Side-chain replacements in a minibinder for 3,4-dihydroxy-2-butanone 4-phosphate synthase

The target was 3,4-dihydroxy-2-butanone 4-phosphate synthase from Gammaproteobacteria.

Target sequence: MIVEILNEDGTMARRPDLEVFAEEHGLKLGTIADLIEYRNNNETTIERVAQCVLPTEFGEFDMITYRDTIDNQIHYALTKPSVSADAAPLVRVHLQDTFKDILHSGASQWTLPAAMQRVASEGGVLVVLSKADSQEAVLTKVRQMAAQTDGKPMVKVNVKDQSRQVGVGSQILADLGVSKMRLLSSSNQRYHSLSGFGLEVVEYICQ

Starting binder sequence: GPPSYERWLFYADPDDPNPAADPELVPRQVLRRVGAEPLGPGIFLVRIERGSAFADALLRQQAELRRQ

The two are predicted to dock like this:
Amino acid sequence: MIVEILNEDGTMARRPDLEVFAEEHGLKLGTIADLIEYRNNNETTIERVAQCVLPTEFGEFDMITYRDTIDNQIHYALTKPSVSADAAPLVRVHLQDTFKDILHSGASQWTLPAAMQRVASEGGVLVVLSKADSQEAVLTKVRQMAAQTDGKPMVKVNVKDQSRQVGVGSQILADLGVSKMRLLSSSNQRYHSLSGFGLEVVEYICQ
Amino acid sequence: GPPSYERWLFYADPDDPNPAADPELVPRQVLRRVGAEPLGPGIFLVRIERGSAFADALLRQQAELRRQ
């Protein structure tokens, strides 16, 4: 049975083949992304695992680490008391990226150091979401950048992937007691799904 | 009596850039929590109770994607 699901070239069976298999065996069909989206939206999938004071070149932060129980990644929340008691806290949700954060590639408006400096000076919350890239995923990104240099089509942004990352970030923010926030954001990111459950962006701050 | 669950086939979409789409990266303890049985590379069988909040949420997510 399992052998019948594989493609002839050894790749995973595609959706049309799986639709036939599911119908033949009386099965419902879904993607693993759908399963993870359900857990992110309907169940708490993070847990606090440790905390400390983190000294940095931008000053000291209170750091809380969270484990994502779905993929076992560790995520970080750096917090500092807001200088204004009546204003909504500054918030940055930063997706870790080797090319942007370590190799300094790209023209990002909110680099990780810029976000750290802004939160250090005004207070607020910086959430850093880890990303576990395989060797193939990293090489795929490099090949995509090479294709852009040669004038080939741009890489499509996966809207579902962005929504899933917002779900994890939203859980961390909720755990920290954040509700209203002033979001440090690039101008091309909108987070309407954050307003669905306890989180409200009262201001988007572009650098 | 007969079971009150449906069997769902979950698969990793190779065109999805989501890390969970890579069957080698899906954490085994996550799959164990939902009772997923592996049937092949990136292919899992899960029993989900009919009319459960879990089943209803999955169907709503799929219906919402079709409307978009």

All structures and binding outcomes here were predictions, with no measurements behind them.

Trial 1 made S4R in a binder loop, where the serine had no lasting contact with the target. The predicted interaction was essentially unaffected, and the starting design remained the running best. The arginine found no steady partner either, which probably explained the indifference.

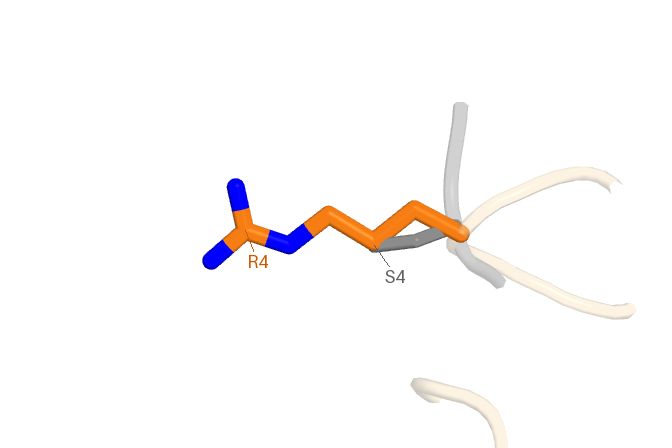
S4R, with the old side chain gray and the new one orange; target residues, blue in other close-ups, are too distant to be drawn. In every panel, a dashed line is a polar contact in that particular model; some don't hold up in repeat predictions, and the text doesn't count them.

Trial 2 combined L9Y, F10V and A12Y. In the binder's first strand, L9 lay against target L18 and L29 and made backbone hydrogen bonds with K28 and G30, while F10 touched target G30, T31 and L35. A12 only grazed target M12 and I32. The computed binding call was a loss, and the replacements were dropped. The variant could not be placed reliably on the target, so contacts offered no explanation.

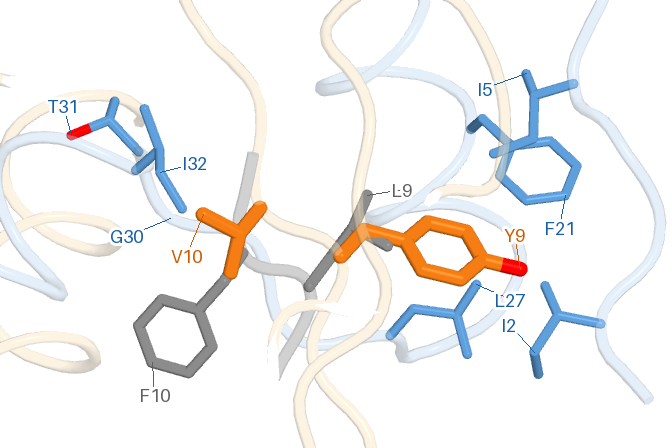
L9Y and F10V, with target I2, I5, F21, L27, G30, T31 and I32.

Trial 3 paired F10Y, at the ring resting on target G30, T31 and L35, with D22E, at a loop position without a steady partner. In silico, the pair lowered affinity and was discarded. No dependable complex emerged. Burying a new hydroxyl may have been costly, but neither replacement was tested alone.

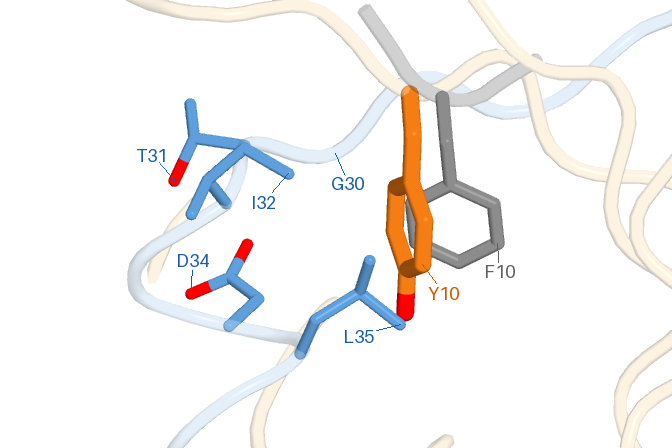
F10Y, with target G30, T31, I32, D34 and L35.

Trial 4 made Y11I and P17Y. Binder Y11 hydrogen-bonded to target R15, lay across L18 and L29 through T31, and paired its backbone with G30 and I32; P17 just brushed target N158. The pair seemed to hurt predicted binding and was not kept. The variant's placement was uncertain. Isoleucine lacks both the broad ring and the hydroxyl of tyrosine, a plausible cause, though P17Y could have contributed.

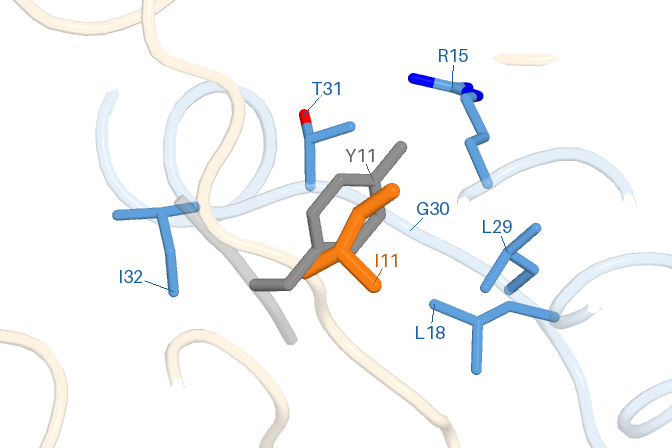
Y11I, with target R15, L18 and L29 through I32.

Trial 5 made F54L in the binder's second helix, where the ring sat against target L35 and Y38. The modelled interaction benefited, and this variant became the running best. Leucine kept the contact with Y38 but not L35, and binder Q61 lost a hydrogen bond to the Y38 backbone. These losses did not explain the gain; perhaps the smaller hydrophobic side chain fitted more easily against the target helix.

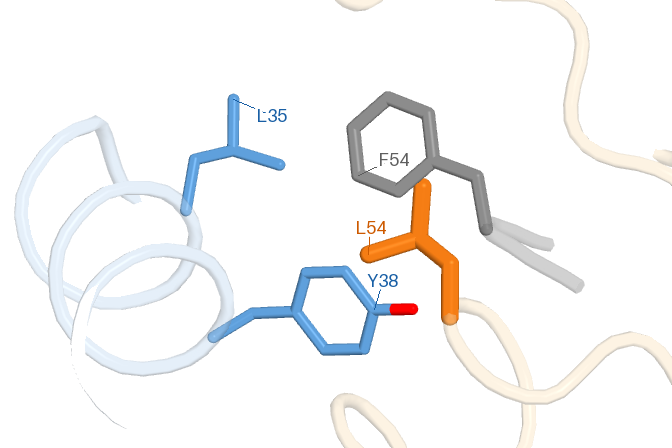
F54L, with target L35 and Y38.

Trial 6 combined F10L and V30A. Binder F10 covered target G30, T31 and L35, and V30, in the first helix, also touched L35. The predicted binding call was a gain, and both replacements were carried forward. L10 retained only target G30, while A30 met target I36 and made a backbone hydrogen bond to R39. Binder N18 and Q29 gained hydrogen bonds to target D161 and the I70 backbone, respectively. Less bulk around target L35 may have let the binder settle better, consistent with F54L.

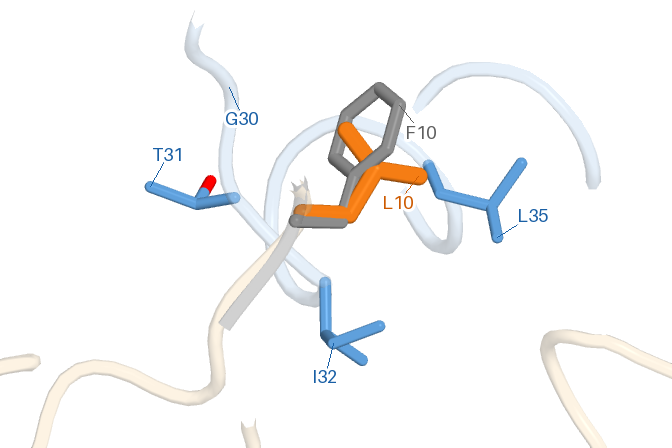
F10L, with target G30, T31, I32 and L35.

Trial 7 made E6K, N18D and P27I. Binder E6 touched target K28, loop residue N18 touched target K131 and hydrogen-bonded to D161 and R164, and P27 rested on target I32. In silico, affinity rose, and all three joined the running best. K6 still touched target K28, while I27 scarcely reached I32. D18 formed a salt bridge with target K131, despite the nearby acidic D133 and D161, and binder D15 gained another with target R14. These charge pairs may have anchored the loop, although no single replacement could be credited.

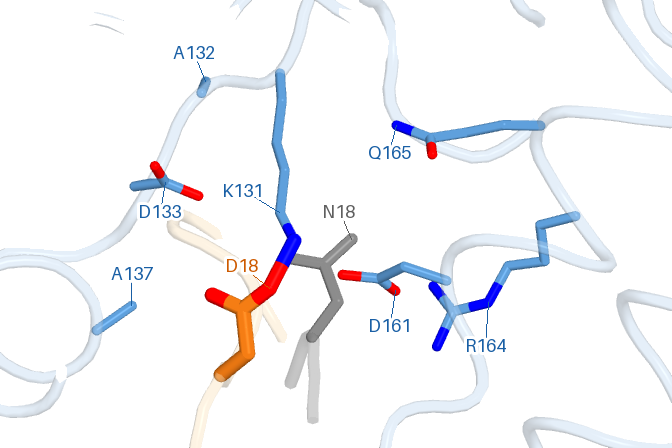
N18D, with target residues including K131, D133, D161 and R164.

Trial 8 made D15A and A20S in that loop. Binder D15 held the salt bridge to target R14, and A20 lightly touched target A132 and S134. The predicted interaction suffered, so the running best stood. The binder shifted, S20 met target D71, and the bridges to both R14 and K131 disappeared. Removing the charge probably loosened the loop, though the serine might also have displaced it.

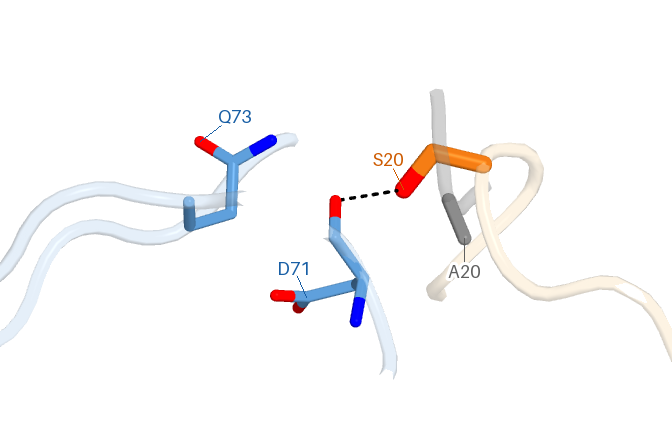
A20S, with target D71 and Q73 and the old binder laid onto the new pose.

Trial 9 paired D15Q, again at the partner of target R14, with Q29V, at a first-helix residue touching target T69 and I70. The computed call was a loss, and the pair was set aside. V29 kept only I70, and Q15 merely grazed target N158. Both loop salt bridges vanished again, although binder D16 gained one with target K160. With alanine and glutamine alike, the result suggested that position 15 needed its negative charge, but each had come with another replacement.

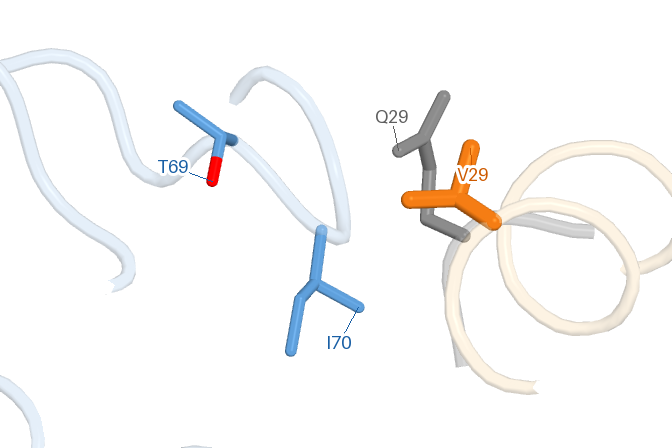
Q29V, with target T69 and I70.

Trial 10 made A12T and I27F, at two binder positions that only skimmed target I32. In silico, affinity fell sharply, and neither was kept. T12 remained at the margin of target M12 and I32, F27 had no steady contact, and binder R32 lost its backbone hydrogen bond to target R39. The added bulk may have disturbed neighboring contacts without filling useful space.

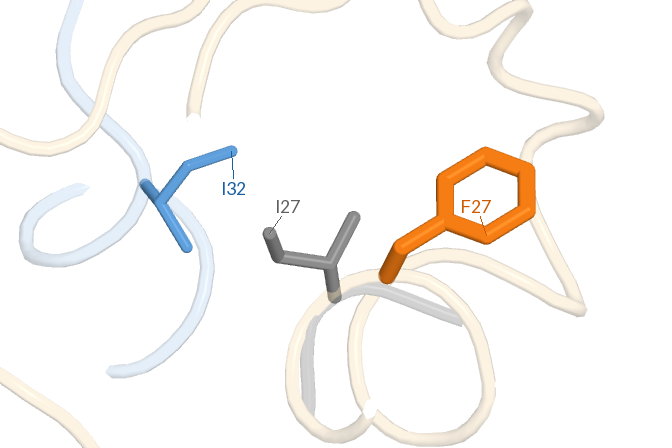
I27F, with target I32.

Trial 11 combined A30V and I48A. Binder A30 touched target I36 and bonded through its backbone to R39; I48, in the third strand, had no steady target contact. The pair seemed to hurt predicted binding badly and was rejected. No reliable placement was found. Valine at position 30 had allowed docking in earlier designs, so it either suited this background less well or was not the main cause; I48A might have weakened the binder's own fold.

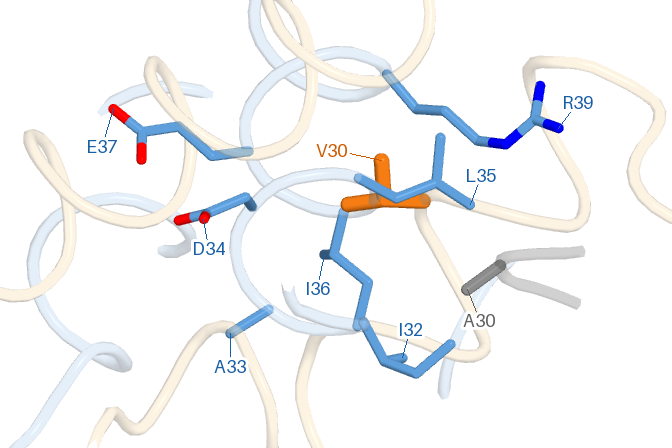
A30V laid onto the earlier design's pose, with target I32 through E37 and R39.

Trial 12 made G35R and Q61R. Binder G35 sat in a loop with no steady target partner, and Q61, in the second helix, lay against target D34. The modelled interaction benefited, and the variant became the running best. R61 kept that contact and added a salt bridge with D34, whereas R35 found no partner. Matching the target's acidic side chain was the likelier reason, though the two replacements were not separated.

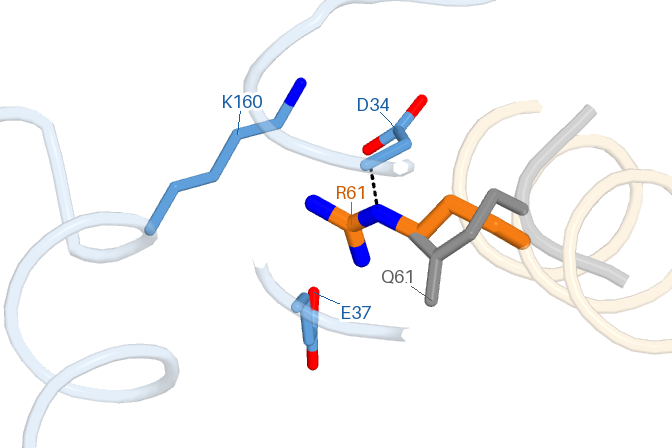
Q61R, with target D34, E37 and K160.

Trial 13 made A20V alone, at the loop alanine that brushed target A132 and S134. The predicted call was a large loss, and alanine stayed. V20 and binder V26 now both touched target I32 and I36, but binder P17 left target N158, and P19 lost its backbone hydrogen bond to target S134. The branched side chain apparently drew the loop out of position, at a cost that new hydrophobic contacts did not repay.

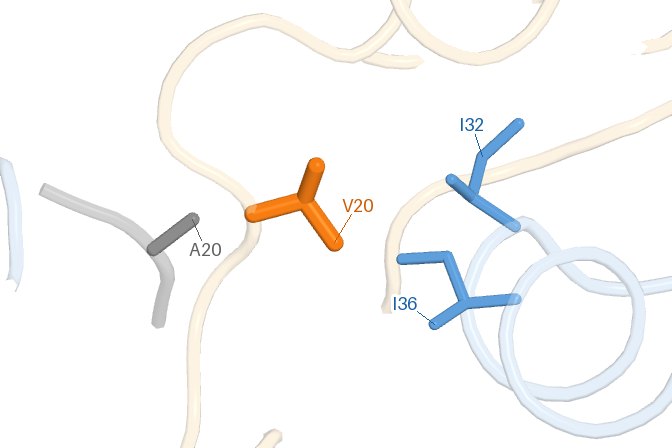
A20V, with target I32 and I36 and the old binder laid onto the new pose.

Trial 14 combined R32V, L45F and A53Q. Binder R32 hydrogen-bonded to target T69 and, through its backbone, R39; L45 touched target I2 and L27; and A53 touched target Y38. In silico, affinity dropped steeply, and the set was discarded. V32 had no steady contact, F45 kept only L27, and Q53 stayed on Y38. The binder shifted and lost its salt bridge to target K131. Losing the arginine's hydrogen bonds was a plausible cause, but crowding by either larger residue was also possible.

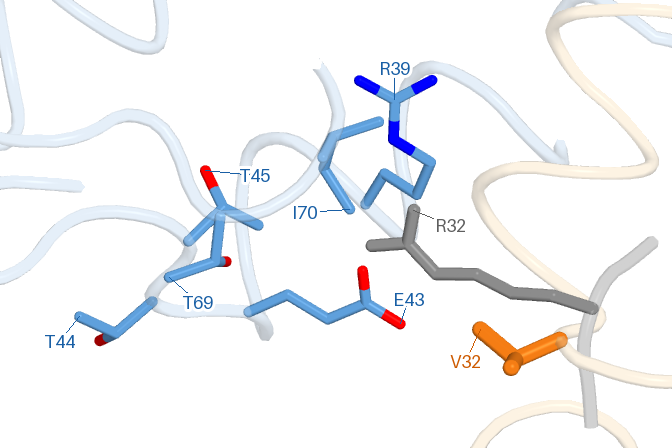
R32V, with target R39, E43, T44, T45, T69 and I70.

Trial 15 made A20N and L65F. Binder A20 lay at the edge of target A132 and S134, and L65, late in the second helix, had no lasting contact. The pair seemed to hurt modelled binding and was not adopted. N20 only grazed target D71 and A132, while F65 reached target R15. Binder D18 gained a salt bridge with target R164, but A21 lost its packing against target A132 and R32 its bond to the target T69 backbone. A larger residue at position 20 may again have unsettled the loop.

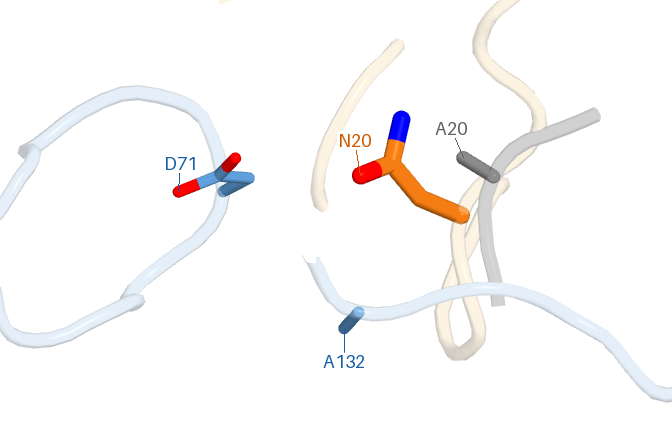
A20N, with target D71 and A132.

The overall best was the design from trial 12, carrying E6K, F10L, N18D, P27I, V30A, G35R, F54L and Q61R. It was predicted to bind far better than the start, with a confidently modelled interface.

Final binder sequence: GPPSYKRWLLYADPDDPDPAADPELVIRQALRRVRAEPLGPGIFLVRIERGSALADALLRRQAELRRQ

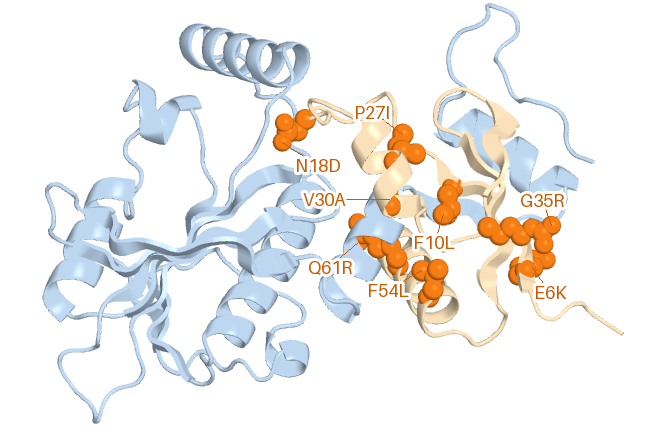
The whole final complex, with the target pale blue, the binder pale orange and side chains that differ from the start as orange spheres.

The predictions favored a binder whose first strand paired its backbone with target K28, G30 and I32, with leucine at position 9 against hydrophobic target residues and tyrosine at 11 reaching target R15. Along the target helix bearing L35, I36 and Y38, they favored modest nonpolar side chains: leucine at binder position 54 and, as a pair, leucine at 10 and alanine at 30.

Around this core, the preferred design matched charges and hydrogen bonds: binder D15 with target R14, D18 with target K131, R61 with target D34, and R32 with target T69. The clearest thing to avoid was enlarging binder A20, especially to valine. With less certainty, because the replacements came in groups, the predictions also argued against neutralizing D15, removing Y11 or R32, putting tyrosine at 9 or 10, adding bulk at 12 and 27, and trimming I48.